# Mutating a nanobody against an Alicyclobacillus ArsR family regulator

Target, an ArsR family transcriptional regulator from Alicyclobacillus: MNSRAKDTVQGTAWDGLAVLCERQRLRIVEALSNGERCAAELSATLGIRQNTLSHHIKVLRDYELIRVRRDPDDQRWLYYSINEAKLRRLGHTLMRLADNARSAEETVERPKAATT

Starting nanobody, numbered sequentially like the target: QVQLQESGGGLVQAGGSLRLSCAASGSVSSKSSMGWYRQAPGKQREFVAISFNGIAFYAGSVKGRFTISRDNAKNTVYLQMNSLEPEDTAVYYCNVSGKRSRYWGQGTQVTVSA

Backbone model:
């Protein structure tokens, strides 16, 4: 059975989107959108076991979807927060796909969404 | 910026109860998380409870025994601790967290004797 070929998900932007498409990682990113959290807080608020959460946190960190900082007084304590710039870049990737499809259909109609 | 003052700690026998209070001064959004953490000697600080968006969440080790509540008008968070065990002995810290910031109190000692 042929799994996905490398060339259907290529580049950093596609890897980031693929990482986000996992339900628990989306929940983690959403929880971080309102403020930084430590792993214990995420585990408690999302109902995710700590070892499962640790795996997802590592993936999110590796793809720079979240940032980490150490507590200044207890360096083993880590706080996670959203990487806004990275998320914006992923959002732009999705918008480019939508724009391409609109151009192919064609007629020039510029954005009502820009009025907001 | 935000200053936090804990109170209500002390010595109690196992099975007893204590109520911790934490008053915040400075600007604290009602959307900020307020919570309680604890640190026993020689151990890492650990999460106890958080109040966020009107909802309370707890570490597994205290669920059912501890209750966090929040009075936004007084900028105060409380931790009612029931059925205390010697393993609950720690310095308890109040915390307020924002988008990329976290403020801590000085801590209040809770000691549970067997």
């Amino acid at each position: 059975m042929n799994s996905r070929a490398k060339d259907t998900v290529q580049g950093t932007a596609w890897d980031g989107l693929a990482v986000l498409c996992e339900r628990q990682r989306l929940r983690i990113v959403e929880a971080l959108s309102n403020g930084e959290r430590c792993a214990a807080e995420l585990s408690a608020t999302l109902g995710i076991r700590q070892n499962t959460l640790s795996h997802h946190i590592k993936v999110l960190r590796d793809y720079e979807l979240i940032r980490v900082r150490r507590d200044p007084d207890d360096q083993r304590w880590l706080y996670y927060s959203i990487n806004e710039a990275k998320l914006r870049r992923l959002g732009h990737t999705l918008m480019r796909l939508a724009d391409n499809a609109r151009s192919a259909e064609e007629t020039v109609e510029r954005p009502k969404a820009a009025t907001t | 910026q935000v200053q936090l003052q804990e109170s209500g700690g002390g010595l109690v026998q196992a099975g007893g109860s204590l109520r911790l209070s934490c008053a915040a001064s400075g600007s604290v959004s009602s959307k900020s998380s307020m919570g309680w953490y604890r640190q026993a000697p020689g151990k890492q600080r650990e999460f106890v409870a958080i109040s966020f968006n009107g909802i309370a969440f707890y570490a597994g080790s205290v669920k059912g025994r501890f209750t966090i509540s929040r009075d936004n008008a007084k900028n105060t968070v409380y931790l009612q601790m029931n059925s205390l065990e010697p393993e609950d002995t720690a310095v308890y810290y109040c915390n307020v967290s924002g988008k990329r910031s976290r403020y801590w109190g000085q801590g209040t000692q809770v000691t549970v004797s067997a």

All structures and binding effects described here, however plausible, are computed predictions rather than measurements.

## Trial 1: p.Phe57Leu + p.Gly98His + p.Ser101Asn

This combination is inferior by the score to the starting nanobody, which remains the current lead. Originally, Phe57 in CDR2 rests against the target's helical Ala44 and Thr45. In CDR3, Gly98 forms a backbone hydrogen bond with target Glu36, while Ser101 grazes Glu36 and Arg69. The variant has no reliable pose, so no mutation can be singled out.

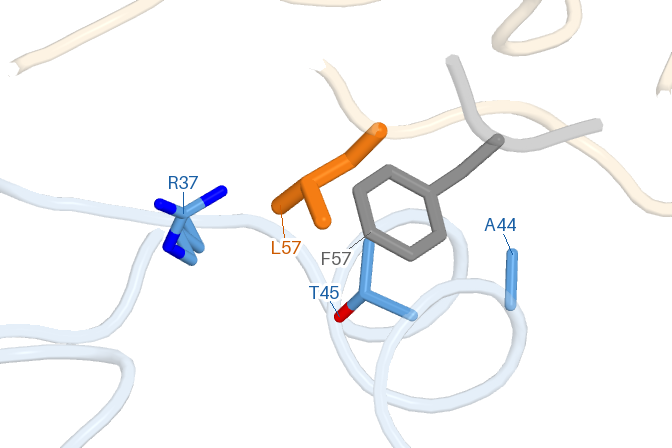
The p.Phe57Leu site with target Arg37, Ala44 and Thr45, showing the old side chain in gray, the new in orange and the target's residues in blue. Only one of the repeated predictions is pictured each time, with dashes for its possible hydrogen bonds; the text goes by what most predictions agree on, which may be fewer bonds.

## Trial 2: p.Arg102His

By the score, p.Arg102His is inferior and is not kept. Arg102 in CDR3 forms salt bridges with target Glu36 and Glu41, hydrogen-bonds to the Glu36 backbone and lies against Tyr79. Histidine, shorter and mostly neutral, probably cannot span the two carboxylates, although no dependable pose emerges to confirm this.

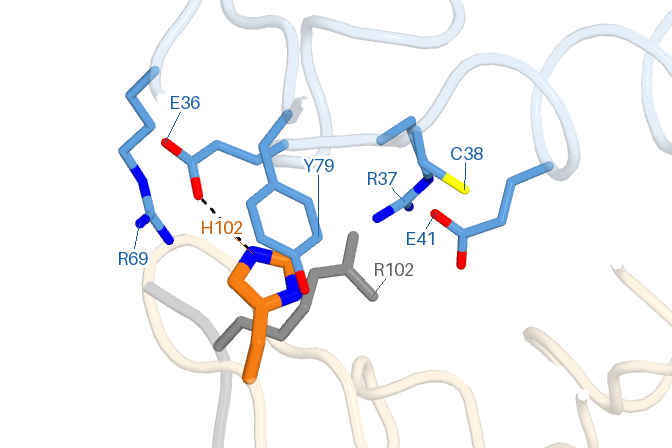
The p.Arg102His site with target Glu36, Glu41 and Tyr79.

## Trial 3: p.Phe57Thr

The p.Phe57Thr variant is roughly level with the current lead, which stays. A small polar side chain replaces the ring that covers target Ala44 and Thr45. The ring may contribute little, but the variant's placement is too uncertain to show what threonine does.

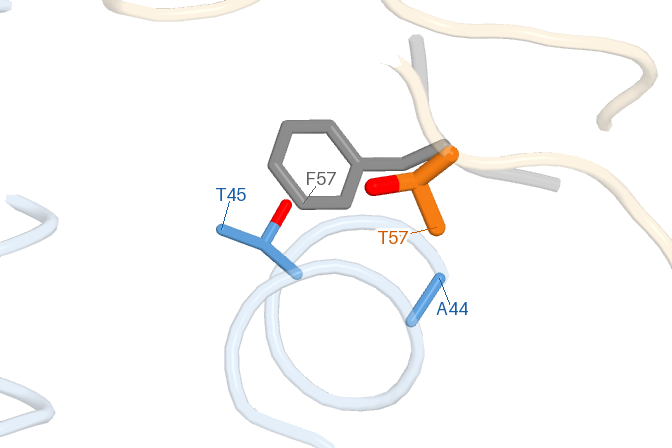
The p.Phe57Thr site with target Ala44 and Thr45.

## Trial 4: p.Arg102Trp

With p.Arg102Trp, the design is inferior by the score, and arginine stays. Tryptophan could in principle pack against target Tyr79, but it has no charge to offer Glu36 and Glu41. The pose is again unresolved. Together with histidine, this suggests that a ring is a poor substitute for a long, positive side chain here.

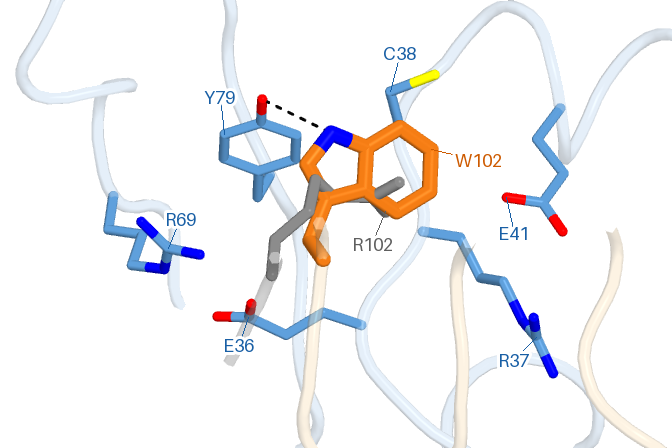
The p.Arg102Trp site with target Glu36, Glu41 and Tyr79.

## Trial 5: p.Phe52Tyr + p.Phe57Lys + p.Lys99Pro

These mutations leave the score about unchanged and are not adopted. The nanobody docks differently, however. In CDR2, residue 52 leaves target Asn34 for Ala44, while Lys57 trades the Ala44 and Thr45 patch for packing on Ala40 and a hydrogen bond to Ser43.

In CDR3, Pro99 meets target Leu46 instead of bonding to the Glu36 backbone. Proline has no amide hydrogen to donate, which might encourage the rearrangement, but its effect is not isolated.

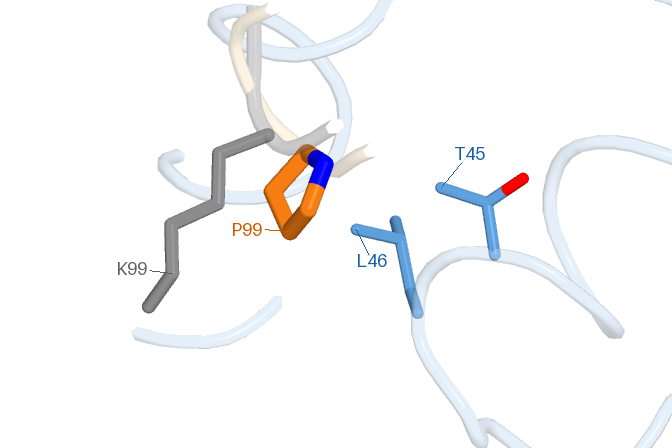
The p.Lys99Pro site with target Thr45 and Leu46, the old binder laid onto the new pose.

## Trial 6: p.Phe52Ile

The p.Phe52Ile variant is far superior by the score and becomes the current lead. Phenylalanine at this CDR2 position packs against target Asn34, whereas isoleucine lies against Arg37 in the same loop. Although arginine ends in a charge, its stem offers a nonpolar surface. A compact, branched side chain plausibly fits that surface better than a broad ring does.

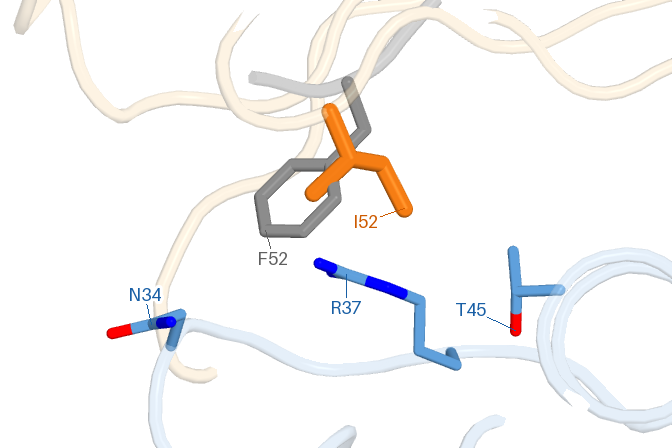
The p.Phe52Ile site with target Asn34, Arg37 and Thr45.

## Trial 7: p.Asn95Met

Adding p.Asn95Met gives a design superior by the score, and it takes over as the current lead. Residue 95, at the base of CDR3, only brushes target Glu41 before and after. The differences lie elsewhere: binder Ser97 gains a hydrogen bond to target Arg37, and binder Tyr37 stops packing against Glu41. Methionine may help indirectly by altering how its neighbors sit, since its own contact does not explain the gain.

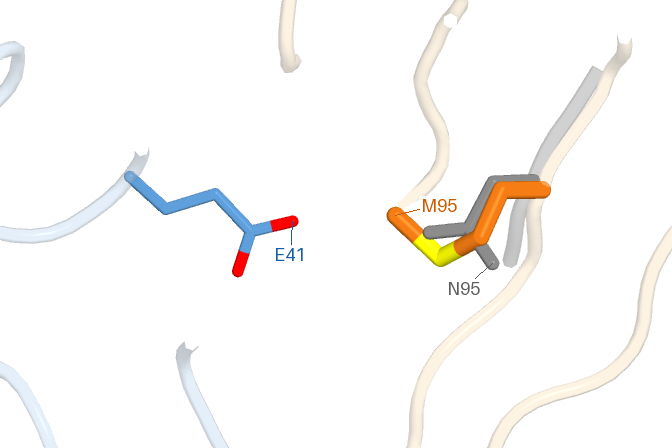
The p.Asn95Met site with target Glu41.

## Trial 8: p.Gly98Lys

The score rates p.Gly98Lys inferior, so glycine is retained. The backbone hydrogen bond to target Glu36 survives, but lysine adds no salt bridge. Binder Ser97 switches from target Arg37 to the Glu36 backbone, and binder Lys99 loses a salt bridge that it makes with target Glu84 in the current lead. Glycine may permit a CDR3 shape that larger residues disturb, which would also fit the histidine in trial 1.

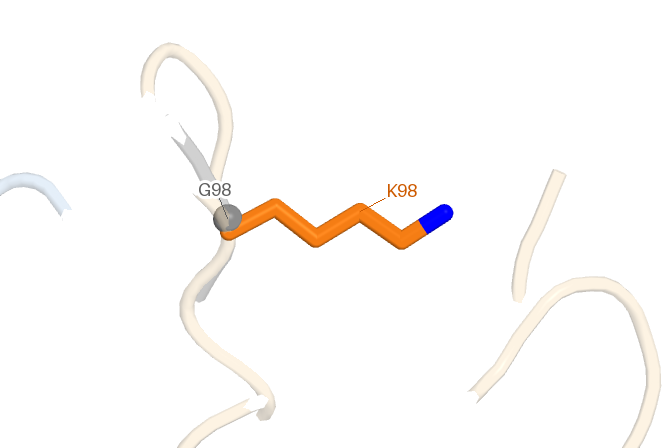
The p.Gly98Lys site, with no target residue close enough to be drawn.

## Trial 9: p.Phe57Lys + p.Ser101Gly + p.Arg102Asp

Far inferior by the score, this combination is discarded. It removes the ring over target Ala44 and Thr45, the serine near Glu36 and Arg69, and the arginine that bridges Glu36 and Glu41. No trustworthy pose results. Repulsion between Asp102 and the two glutamates is a likely contributor, though the other mutations may share responsibility.

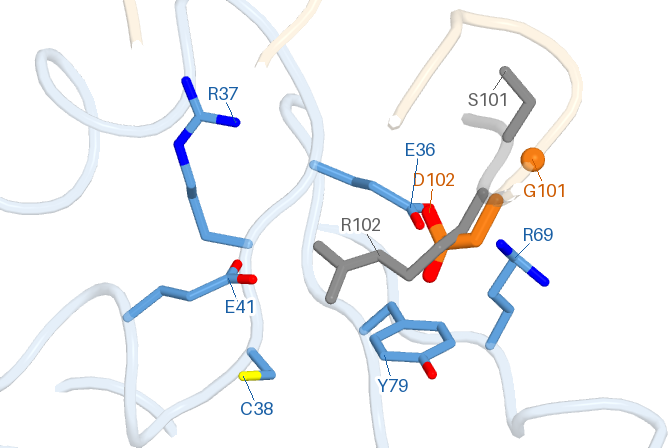
The p.Arg102Asp and p.Ser101Gly sites with target Glu36, Glu41, Arg69 and Tyr79, the variant laid onto the earlier design's pose.

## Trial 10: p.Ala56Gly + p.Tyr58Phe + p.Lys99Arg

This variant is superior by the score, and all three mutations pass into the current lead. In CDR2, neither residue at 56 has a lasting target contact, and both rings at 58 merely skim target Ala44. In CDR3, Arg99 keeps the backbone hydrogen bond to target Glu36 but lacks lysine's salt bridge to Glu84. That bridge appears dispensable, yet these contacts neither explain the gain nor assign it to one mutation.

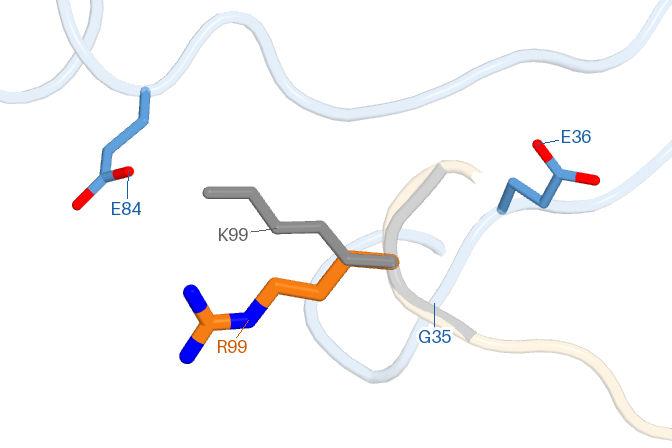
The p.Lys99Arg site with target Gly35, Glu36 and Glu84.

## Trial 11: p.Ser33Tyr + p.Ile52Tyr + p.Phe58Tyr

Introducing these tyrosines makes the design far inferior by the score, and none is kept. Tyr33 in CDR1 hydrogen-bonds to target Arg37, as serine does, and also presses against Arg37 and Glu41. Tyr52 leaves Arg37 to pack and hydrogen-bond with target Asn34. Residue 58 still hardly reaches target Ala44, while binder Ile50 gains contact with Thr45.

Added contacts therefore need not improve a design. Crowding around Arg37 and loss of the isoleucine's packing are both plausible costs, and this trial cannot separate them.

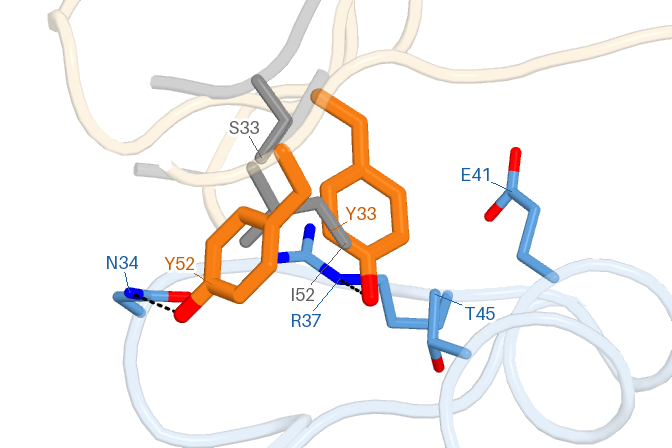
The p.Ser33Tyr and p.Ile52Tyr sites with target Asn34, Arg37, Glu41 and Thr45.

## Trial 12: p.Ser33Ile

On its own, p.Ser33Ile is far inferior by the score, leaving the current lead in place. Nonpolar packing replaces serine's hydrogen bond to target Arg37. Binder Ile52 also loses its contact with Arg37, and binder Ser101 and Arg102 each lose a hydrogen bond to target Glu36. Since Tyr33 keeps a hydrogen bond in a similarly poor variant, this position probably needs small size as well as a hydroxyl.

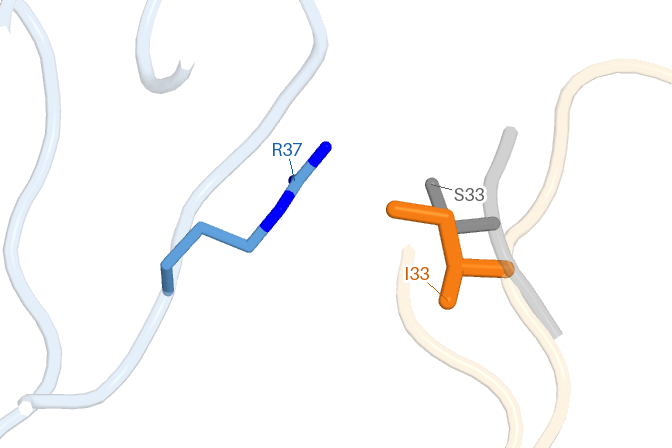
The p.Ser33Ile site with target Arg37.

## Trial 13: p.Ser97Ile

The p.Ser97Ile mutation proves far inferior by the score and is dropped. In the current lead, this CDR3 serine only lightly touches target Glu36 and Arg37. Isoleucine instead packs against Ala40 and Glu41, with the nanobody in a different pose. A bulky nonpolar group may not fit beside the charged loop in the original arrangement, so even a residue with little contact can be hard to replace.

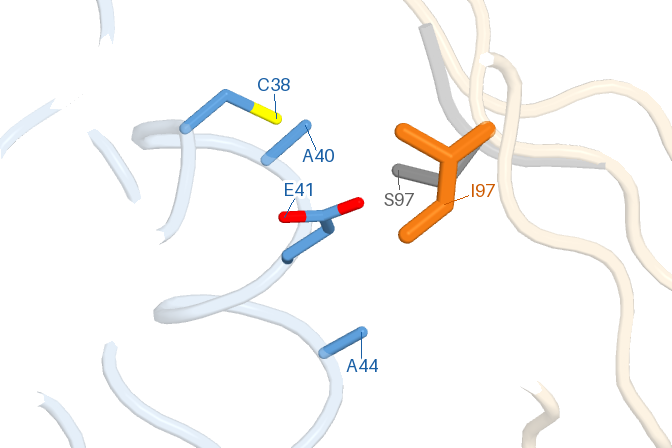
The p.Ser97Ile site with target Cys38, Ala40, Glu41 and Ala44, the old binder laid onto the new pose.

## Trial 14: p.Ile52Glu + p.Met95Asn + p.Ser101Lys

Together these mutations are inferior by the score, and the current lead stands. Glu52 exchanges packing on target Arg37 for a salt bridge with it. Asn95 still only brushes target Glu41, and binder Tyr37 regains its packing there. Lys101 loses the backbone hydrogen bond to target Glu36, just grazing that residue and Arg69. The new charge pair evidently does not offset the other changes, which include reversing the favorable mutation of trial 7.

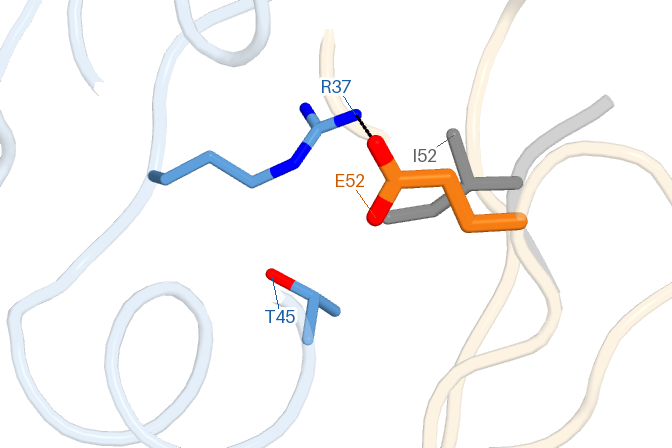
The p.Ile52Glu site with target Arg37 and Thr45.

## Trial 15: p.Arg99Gln

The score is essentially indifferent to p.Arg99Gln, and arginine remains. Glutamine preserves the backbone hydrogen bond to target Glu36. Lysine, arginine and glutamine all make this bond, suggesting that the main chain matters more here than a positive charge.

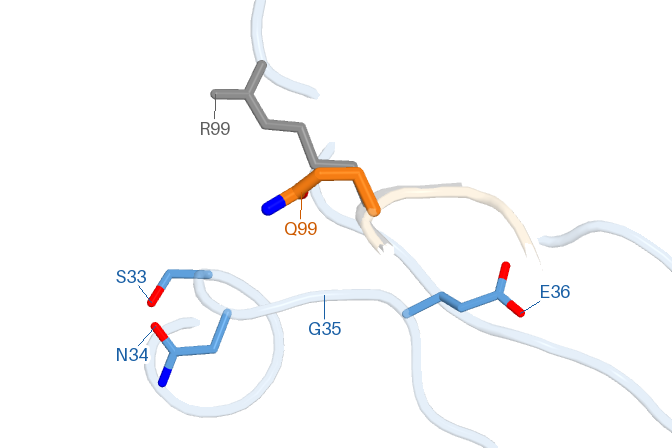
The p.Arg99Gln site with target Ser33, Asn34, Gly35 and Glu36.

## Trial 16: p.Phe57Ala

With p.Phe57Ala, the design is comparable to the current lead and does not replace it. Alanine's methyl group still contacts target Ala44 and Thr45. As the threonine variant also suggests, this helix surface does not seem to require a large aromatic partner.

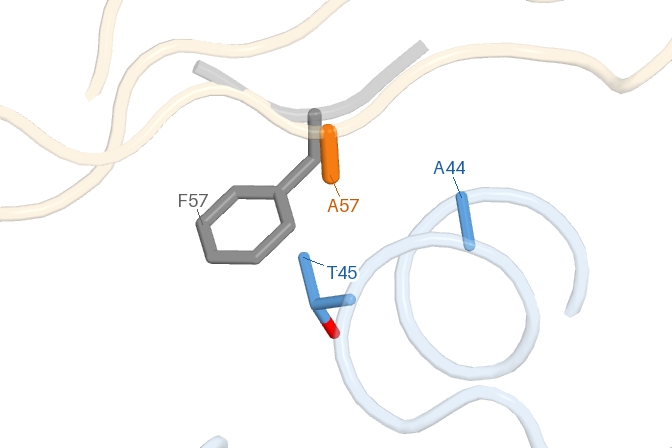
The p.Phe57Ala site with target Ala44 and Thr45.

## Trial 17: p.Ile52Leu + p.Ser101Gly + p.Arg102Tyr

This set is far inferior by the score and is not carried forward. The pose shifts, and Leu52 contacts target Thr45 instead of Arg37. Gly101 retains the backbone hydrogen bond to target Glu36. Tyr102 packs against target Arg37, Cys38, Trp77 and Tyr79 and hydrogen-bonds to Glu41 and the Cys38 backbone, but both salt bridges are gone.

Elsewhere, binder Ser33 turns from target Arg37 to Glu41, binder Phe47 loses its packing on Glu41, and binder Arg100 moves away from the like charge of target Arg67. The mutations are not isolated, but the result fits the idea that extra packing cannot replace the charge at 102.

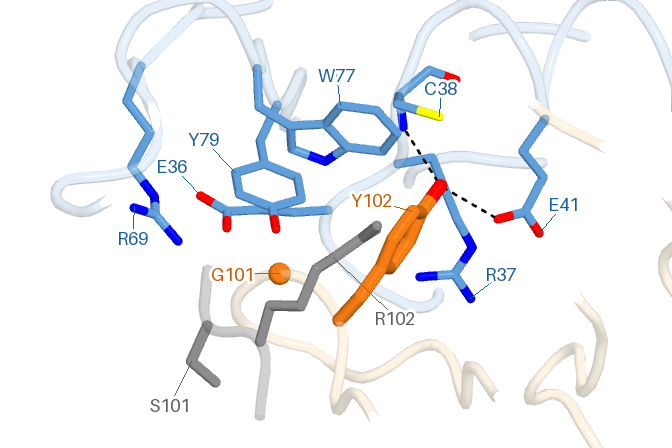
The p.Arg102Tyr and p.Ser101Gly sites with target Glu36, Arg37, Cys38, Glu41, Trp77 and Tyr79.

## The resulting design

The best design comes from trial 10 and carries p.Phe52Ile + p.Ala56Gly + p.Tyr58Phe + p.Asn95Met + p.Lys99Arg. It is far superior to the start by the score, and its predicted interface is of moderate confidence.

Final nanobody: QVQLQESGGGLVQAGGSLRLSCAASGSVSSKSSMGWYRQAPGKQREFVAISINGIGFFAGSVKGRFTISRDNAKNTVYLQMNSLEPEDTAVYYCMVSGRRSRYWGQGTQVTVSA

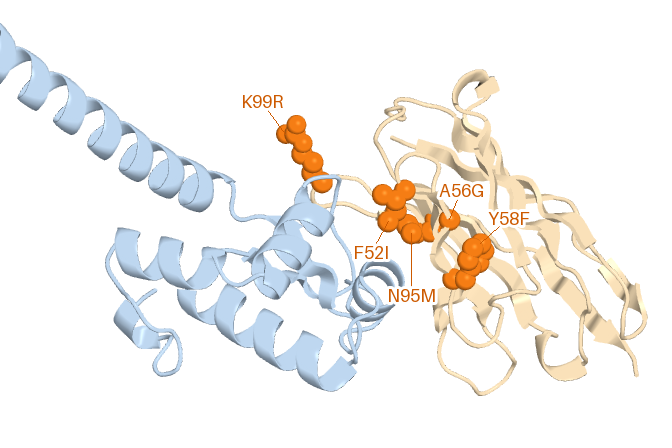
The whole final complex, with the target pale blue, the binder pale orange and the side chains that differ from the start as orange spheres.

## What this target wants from a binder

The predictions favor a binder organized around target Glu36, Arg37 and Glu41. Arginine at binder position 102 pairs with both glutamates and rests on Tyr79, and every variant replacing it fares worse. The CDR3 backbone at 98, 99 and 101 also hydrogen-bonds to Glu36, with glycine preferred at 98 and charge optional at 99. Target Arg37 is best served by a small hydrogen-bonding serine at 33 and a compact, nonpolar isoleucine at 52. Methionine at 95 helps, apparently indirectly.

Around this center, binder Phe47 and Ile50 cover the target helix and binder Tyr37 hydrogen-bonds to Glu41. Binder Tyr37, Gln44 and Arg45 also meet target Trp77, Arg76 and Asp71, respectively. None of these binder positions is varied here, whereas 57 is and tolerates a small side chain.

The predictions argue against bulk at 33, 97 or 98, a ring at 52, and loss of the positive charge at 102, even when the replacement makes new contacts.